Nanobody variants against phosphoribosyl-ATP pyrophosphatase

The nanobody covers a mostly helical surface of phosphoribosyl-ATP pyrophosphatase, taking in a band of acidic side chains, a partly nonpolar patch and a short loop.

Target sequence: MPDQTARPLDALEATIRERAERPSEKSYTSRLLTGGVDAIGAKVIEEAGELVEAASEPGDAGRSHFVYEAGDLVYHTLVLLRARGVELAEVEAELAKRFGVSGITEKAKRRQAGSEQVEGEVR

Starting nanobody: QLQLVESGGGLVQAGGSLRLSCTASGSTLDGGWFRQGPGKEREFVAVISGRRGYTYYVDSVKGRFTISRDNAKNTLYLQMNSLKSEDTAVYYCAADESKSVNGESYWGKGTRVTVSS

Predicted structure:
């Protein structure tokens, strides 16, 4: 049942939006949003450094720590998006443009350069 | 449960200095200072966090305020120099129990800083 619901990133964004709309003095997310772009931006930069440090840690413990720090960076980035009024879907749309255009263009260039190789592909 | 106790506020003339302290009762945590001036929303001032002691300041205090910490004493400091009337506010220390969406932040009671001309 939980696997049929929102993706973790979508659920996280929804929770961050809720904390922005109904702030609580005890909520970490609300404290970040109170600080605005300056406070949240500082956390994003710090978490990026923590992630890079974790990348050098060995073993299963190091892997788990790295995944944890990656989640922290993603979380704080989503809070920064909220502070700027940007939806996660807008970022995803931007990324999707890059996948479609780059992939099609690269394949078309390679197909035309080796035009006698593959039956059935249209250039 | 994290408890925070601020001290060091008071009345000071413009151009003067104050040092605020905030002592936490728990383990090491990321922390920062916020302030609320008359008729204003609470605003960010400075943060220090991470093992590297990463710092960041709102533009209006850069070059005048310095945040620091002493991890052995679980204490955050805010050195405020070249104070202006615009710095008059209640200053709050904040610290975070965890850095997650369900995490809790803790606030001190605040310490009043009044800058007279």
């Amino acid at each position: 049942m939980p696997d049929q619901t929102a993706r973790p990133l979508d659920a996280l964004e929804a929770t961050i939006r809720e904390r922005a709309e109904r702030p609580s003095e005890k909520s970490y997310t609300s404290r970040l949003l109170t600080g605005g772009v300056d406070a949240i931006g500082a956390k994003v930069i710090e978490e990026a450094g923590e992630l890079v440090e974790a990348a050098s840690e060995p073993g299963d413990a190091g892997r788990s720590h790295f995944v944890y720090e990656a989640g922290d960076l993603v979380y704080h980035t989503l809070v920064l998006l909220r502070a700027r009024g940007v939806e996660l879907a807008e970022v995803e749309a931007e990324l999707a443009k890059r996948f479609g255009v780059s992939g099609i263009t690269e394949k078309a260039k390679r197909r035309q350069a080796g035009s006698e190789q593959v039956e059935g592909e249209v250039r | 449960q994290l408890q925070l106790v601020e001290s060091g506020g008071g009345l000071v003339q413009a151009g003067g200095s104050l040092r605020l302290s905030c002592t936490a009762s728990g383990s090491t945590l990321d922390g920062g200072w916020f302030r609320q001036g008359p008729g204003k929303e609470r605003e960010f001032v400075a943060v220090i966090s991470g093992r590297r002691g990463y710092t960041y300041y709102v533009d209006s205090v850069k070059g005048r305020f310095t945040i620091s910490r002493d991890n052995a004493k679980n204490t955050l400091y805010l050195q405020m120099n070249s104070l202006k009337s615009e710095d008059t506010a209640v200053y709050y220390c904040a610290a975070d129990e965890s850095k997650s969406v369900n995490g809790e932040s803790y606030w001190g009671k605040g310490t009043r800083v009044t800058v007279s001309s």

All structures and outcomes here are computed predictions, and none has been confirmed by experiment. Changes are always in the binder, and each step is compared with the current lead, initially the starting nanobody.

1. What do S49Y, Y54R and S105A do together? The variant ranks far lower. In the lead, binder Ser49 and Ser105 hydrogen-bond to target Glu46 and Arg31 respectively, while binder Tyr54 rests on a helix. Disturbing these contacts may be costly, but the variant cannot be placed reliably.

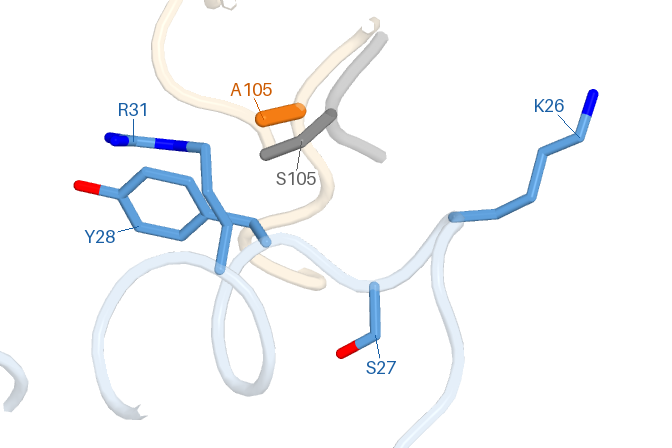
S105A overlaid on the earlier pose near target Lys26 and Arg31, with the old side chain gray, the new one orange and target residues blue. Each close-up shows one of several predicted models, with close polar atoms joined by dashes; the text follows the consensus of the predictions, so the two can differ.

2. How do Y54F, D96L and G103P fare? They score far below the lead, with no dependable pose. Leucine cannot keep binder Asp96's salt bridge to target Arg31, and proline may disrupt binder Gly103's backbone hydrogen bond with target Tyr28.

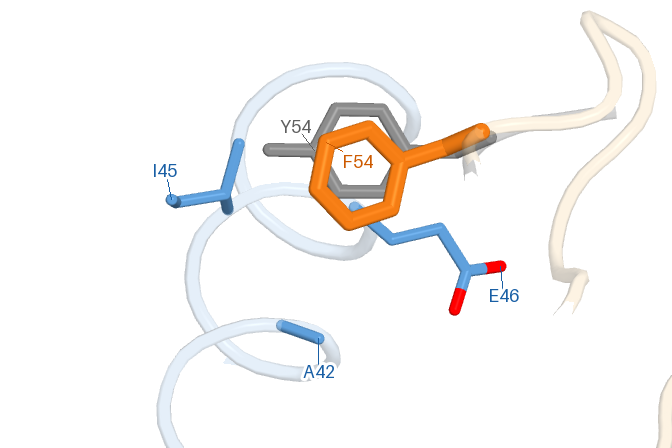
Y54F overlaid on the earlier pose beside target Ala42, Ile45 and Glu46.

3. What follows from D30R, R51H and V101H? The design ranks much lower, and its placement is uncertain. D30R would remove a like charge near target Glu46, but histidine may fit poorly where binder Val101 meets target Leu12, Thr15 and Tyr75.

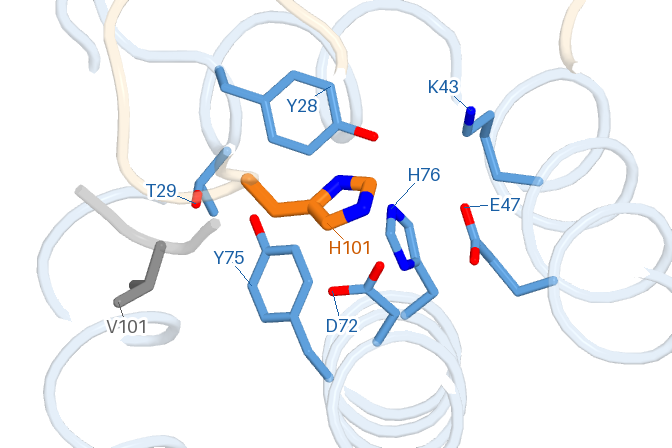
V101H overlaid on the earlier pose near target Tyr28, Asp72 and Tyr75.

4. Where do R52K, Y56N and S105M leave the design? It scores far below the lead. The original side chains engage target Glu53, Asp38 and Arg31 respectively, through a salt bridge and hydrogen bonds. Lysine keeps the charge, but without a trustworthy pose the cause stays unclear.

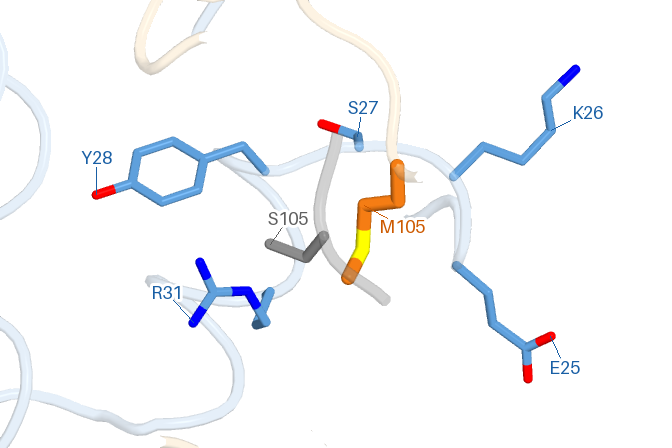
S105M beside target Lys26, Tyr28 and Arg31.

5. What does S100G do alone? It ranks higher and becomes the current lead. Binder Ser100 only grazes the target, whereas Gly100 makes a backbone hydrogen bond to target Tyr75, and binder Lys99 gains a salt bridge to target Asp72. Glycine's flexibility probably lets the loop settle, outweighing losses such as the bridge from binder Arg42 to target Glu25.

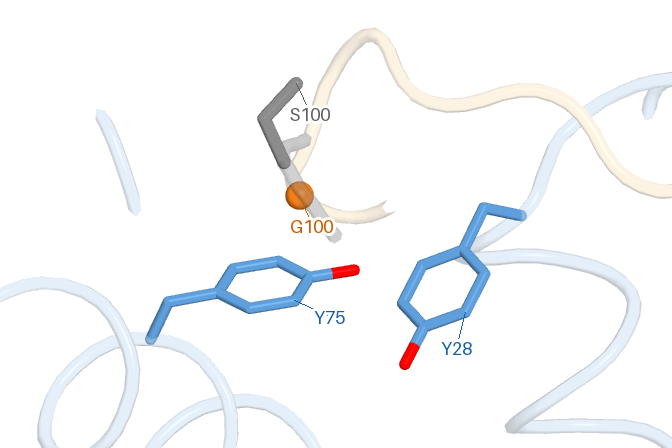
S100G with target Tyr28 and Tyr75.

6. How do Y54K, E97R and V101I compare? They score above the lead, and all are carried forward. Binder Lys54 gives up tyrosine's helix packing, Arg97 has no lasting contact, and Ile101 keeps valine's partners. Elsewhere, binder Asp30 gains a salt bridge to target Lys43 and binder Trp107 a hydrogen bond to the backbone of target Glu25, while binder Gly100 and Ser105 lose their bonds to target Tyr75 and Arg31. No single change can take the credit.

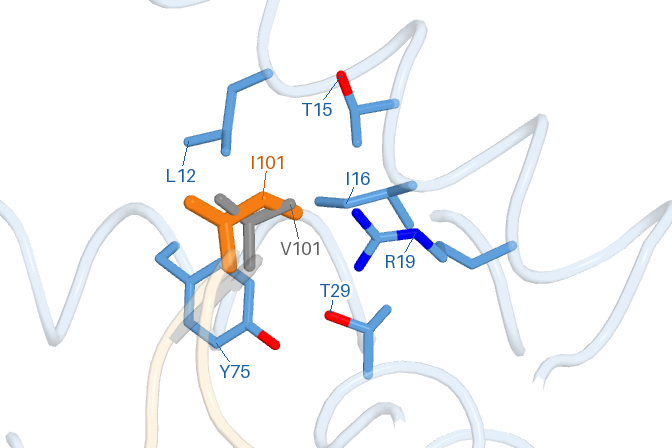
V101I among target Leu12, Thr15, Arg19 and Tyr75.

7. What comes of G31M, I101V and E104K? The variant ranks about level, so the lead stays. Binder Val101 covers the same patch as isoleucine but loses the backbone bond to target Arg19, while binder Arg51 comes to rest against target Glu50. Binder Met31 and Lys104 make little or no contact.

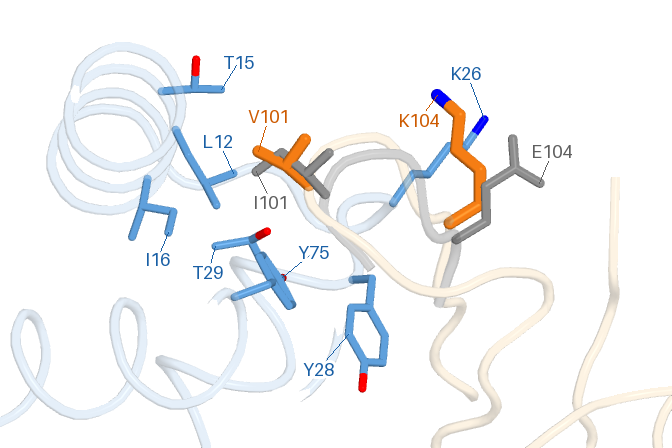
I101V and E104K with target Leu12, Lys26, Tyr28 and Tyr75.

8. What is the effect of I101T by itself? It scores far below the lead, and no reliable complex emerges. Binder Ile101 nestles against target Leu12, Thr15 and Tyr75. Threonine is shaped like valine, which is tolerated here, so its polar hydroxyl is the likely problem.

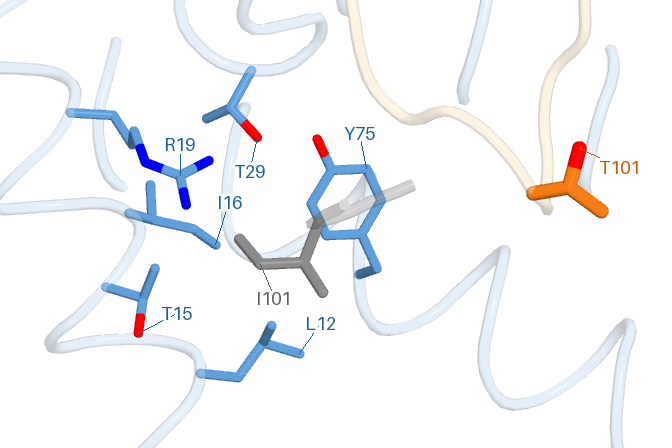
I101T overlaid on the earlier pose near target Leu12, Thr15 and Tyr75.

9. How does the design respond to A94Y, G100Y and E104D? It ranks far lower. Binder Tyr94 still touches target Arg31, binder Asp104 stays peripheral, and binder Tyr100 adds contacts with target Asp72, Tyr75 and His76. These contacts do not explain the drop.

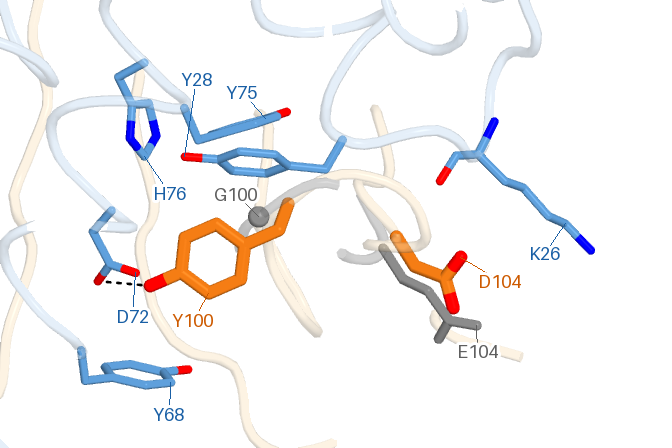
G100Y and E104D with target Lys26, Asp72, Tyr75 and His76.

10. What happens with L29D, G100S and I101P? The result scores far below the lead. Binder Pro101 loses isoleucine's contacts with target Thr15 and Arg19, bonding to target Thr29 instead, and binder Lys99 loses its bridge to target Asp72. A less flexible loop may be responsible, though binder Asp29, which makes no steady contact, could act indirectly.

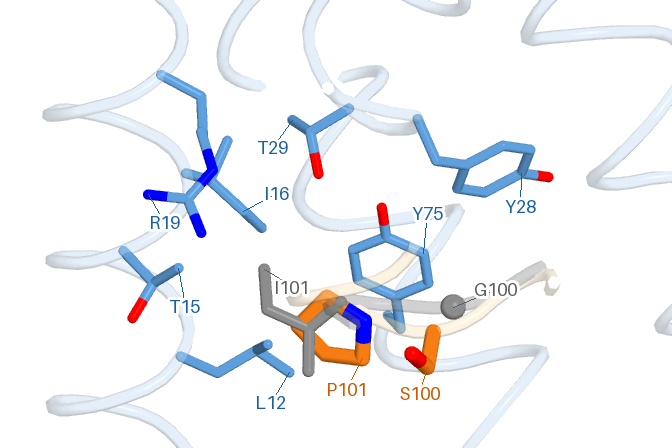
I101P and G100S near target Leu12, Thr29 and Tyr75.

11. Where do G100S, I101P and G103A land? They rank far lower, leaving the pose unresolved. The lead's loop reaches target Leu12 and pairs with the backbone of target Tyr28. Replacing both glycines and adding proline plausibly restricts the shape this requires.

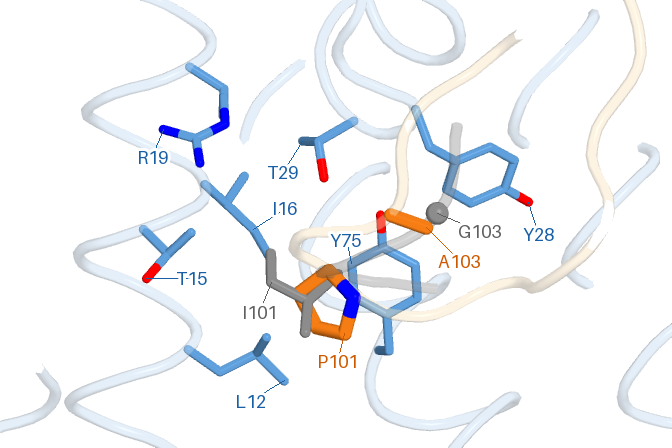
I101P and G103A with target Leu12, Tyr28 and Tyr75.

12. What about R52Y, S98T and S105R? This variant scores far below the lead and has no convincing placement. In the lead, binder Arg52 and Ser98 only brush the target, whereas binder Ser105 pairs with the backbone of target Lys26 and touches target Arg31. Another arginine there might bring crowding and repulsion.

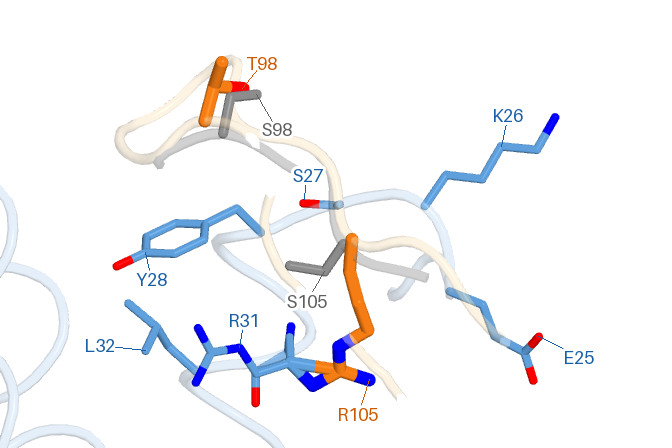
S105R and S98T near target Lys26, Tyr28 and Arg31.

13. How do Y56N, S98N and Y106T rank? They rank lower than the lead. Binder Asn56 retains contact with target Ala42 and adds a hydrogen bond to the backbone of target Asp38, while binder Asn98 remains marginal. Binder Thr106 loses tyrosine's contact with target Lys26, so the loss of aromatic surface may matter.

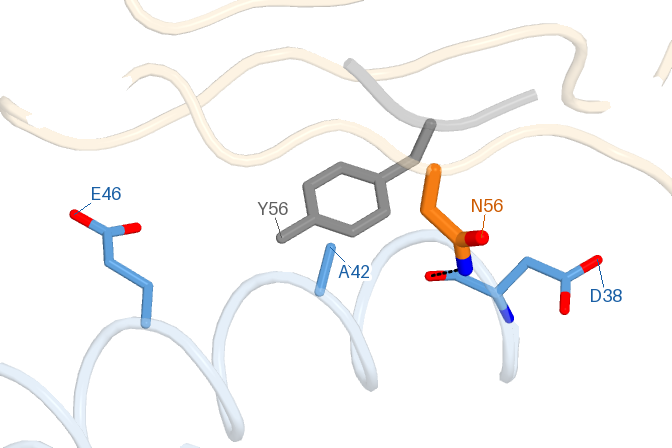
Y56N beside target Asp38, Ala42 and Glu46.

14. What results from K99R, I101E and S105L? The design scores far below the lead, with its position in doubt. Arginine keeps the charge that binder Lys99 offers target Glu47, Glu50 and Asp72, but alters its geometry. Glutamate probably suits the patch around target Leu12 poorly, and leucine adds bulk beside target Arg31.

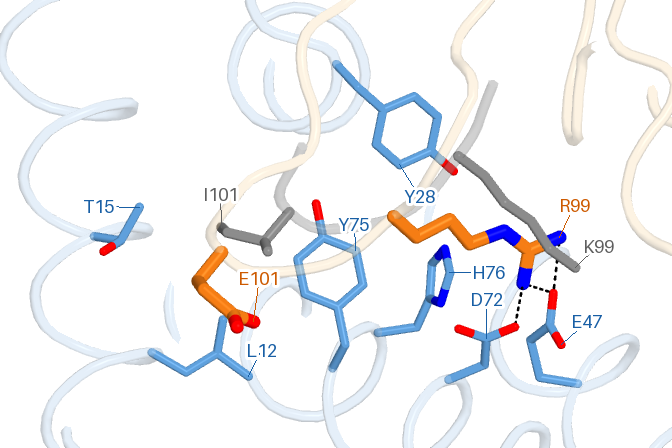
K99R and I101E with target Leu12, Glu47, Asp72 and Tyr75.

15. What do G31M, K54S and I101V bring? The variant ranks higher and becomes the current lead. Binder Met31 and Ser54 make no steady contact, and Val101 keeps its packing without the bond to target Arg19. Binder Arg51 and Arg52, however, gain salt bridges to target Glu69 and Glu50 respectively. Step 7 shares G31M and I101V, which suggests that removing Lys54 helps the nearby arginines settle, although E104K in that step clouds the comparison.

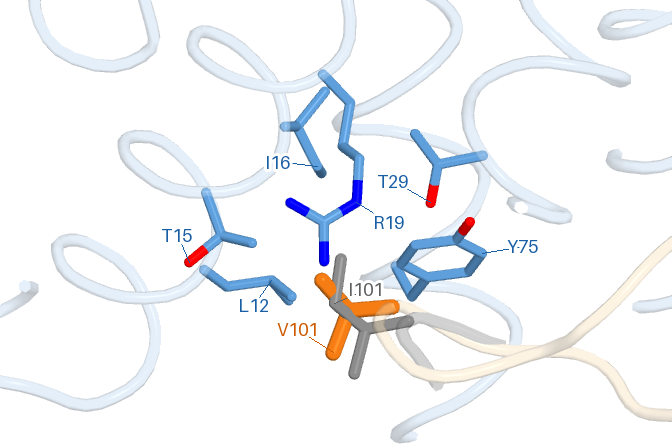
I101V among target Leu12, Thr15 and Tyr75.

16. How do G103N, E104L and S105Y perform? They rank far lower and yield no credible pose. Binder Glu104 hardly meets the target, but binder Gly103 and Ser105 pair with the backbones of target Tyr28 and Lys26. Larger side chains may prevent that close approach.

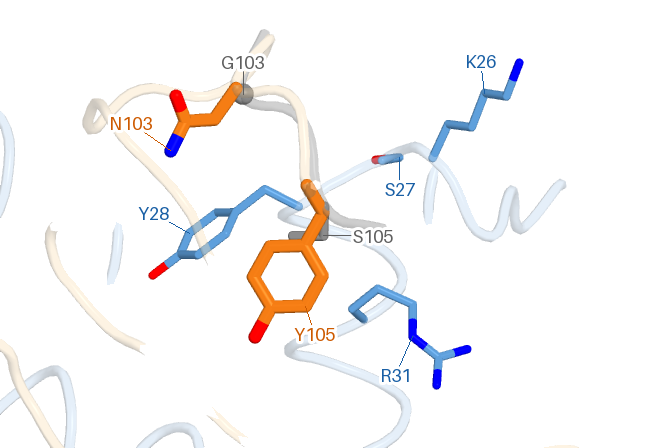
S105Y and G103N beside target Lys26, Tyr28 and Arg31.

17. What is the outcome of M31G, R52G and V101I? The design scores below the lead. Binder Ile101 regains the backbone bond to target Arg19, and position 31 still lacks steady contact. Removing binder Arg52 erases its bridges to target Glu50 and Glu53, and binder Arg51 loses target Glu69, which together offer the likeliest explanation.

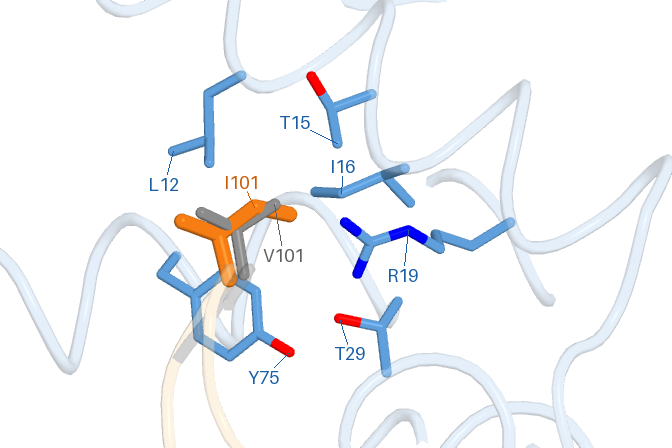
V101I with target Leu12, Thr15, Arg19 and Tyr75.

The best design overall comes from step 15 and differs from the start by G31M, Y54S, E97R and S100G. It ranks far higher than the starting nanobody, and its interface is predicted with moderate confidence.

Final sequence: QLQLVESGGGLVQAGGSLRLSCTASGSTLDMGWFRQGPGKEREFVAVISGRRGSTYYVDSVKGRFTISRDNAKNTLYLQMNSLKSEDTAVYYCAADRSKGVNGESYWGKGTRVTVSS

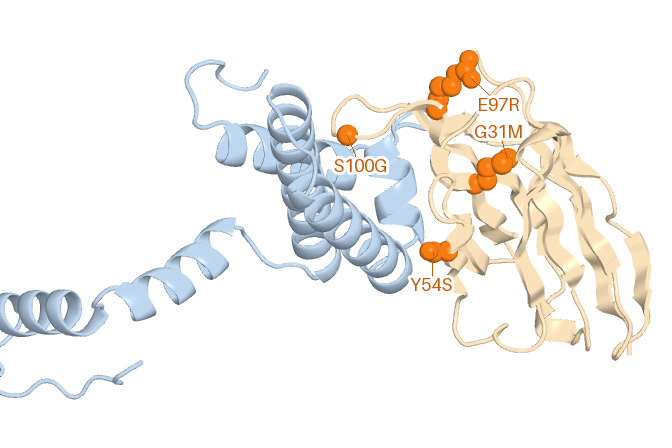
The whole final complex, with the target pale blue, the binder pale orange and side chains that differ from the start as orange spheres.

What does this target want from a binder? The predictions favor positive side chains facing its acidic band: binder Arg51 and Arg52 toward target Glu50, Glu53 and Glu69, and binder Lys99 toward target Glu47 and Asp72. Binder Asp30 and Asp96 complement target Lys43 and Arg31, while aromatic residues at binder positions 34, 44, 56, 106 and 107 supply packing. Position 54 needs no ring.

In the binder's long loop, the predictions favor glycine at 100, valine or isoleucine at 101, and the small Gly103 and Ser105 for backbone pairing. The evidence is cleanest at 100 and 101, where changes are tested alone. Designs rank lower when they carry polar residues or proline at 101, replace Gly103 or Ser105, add bulk at 100 or remove Arg52, so these are best avoided, though most are tested only alongside other changes.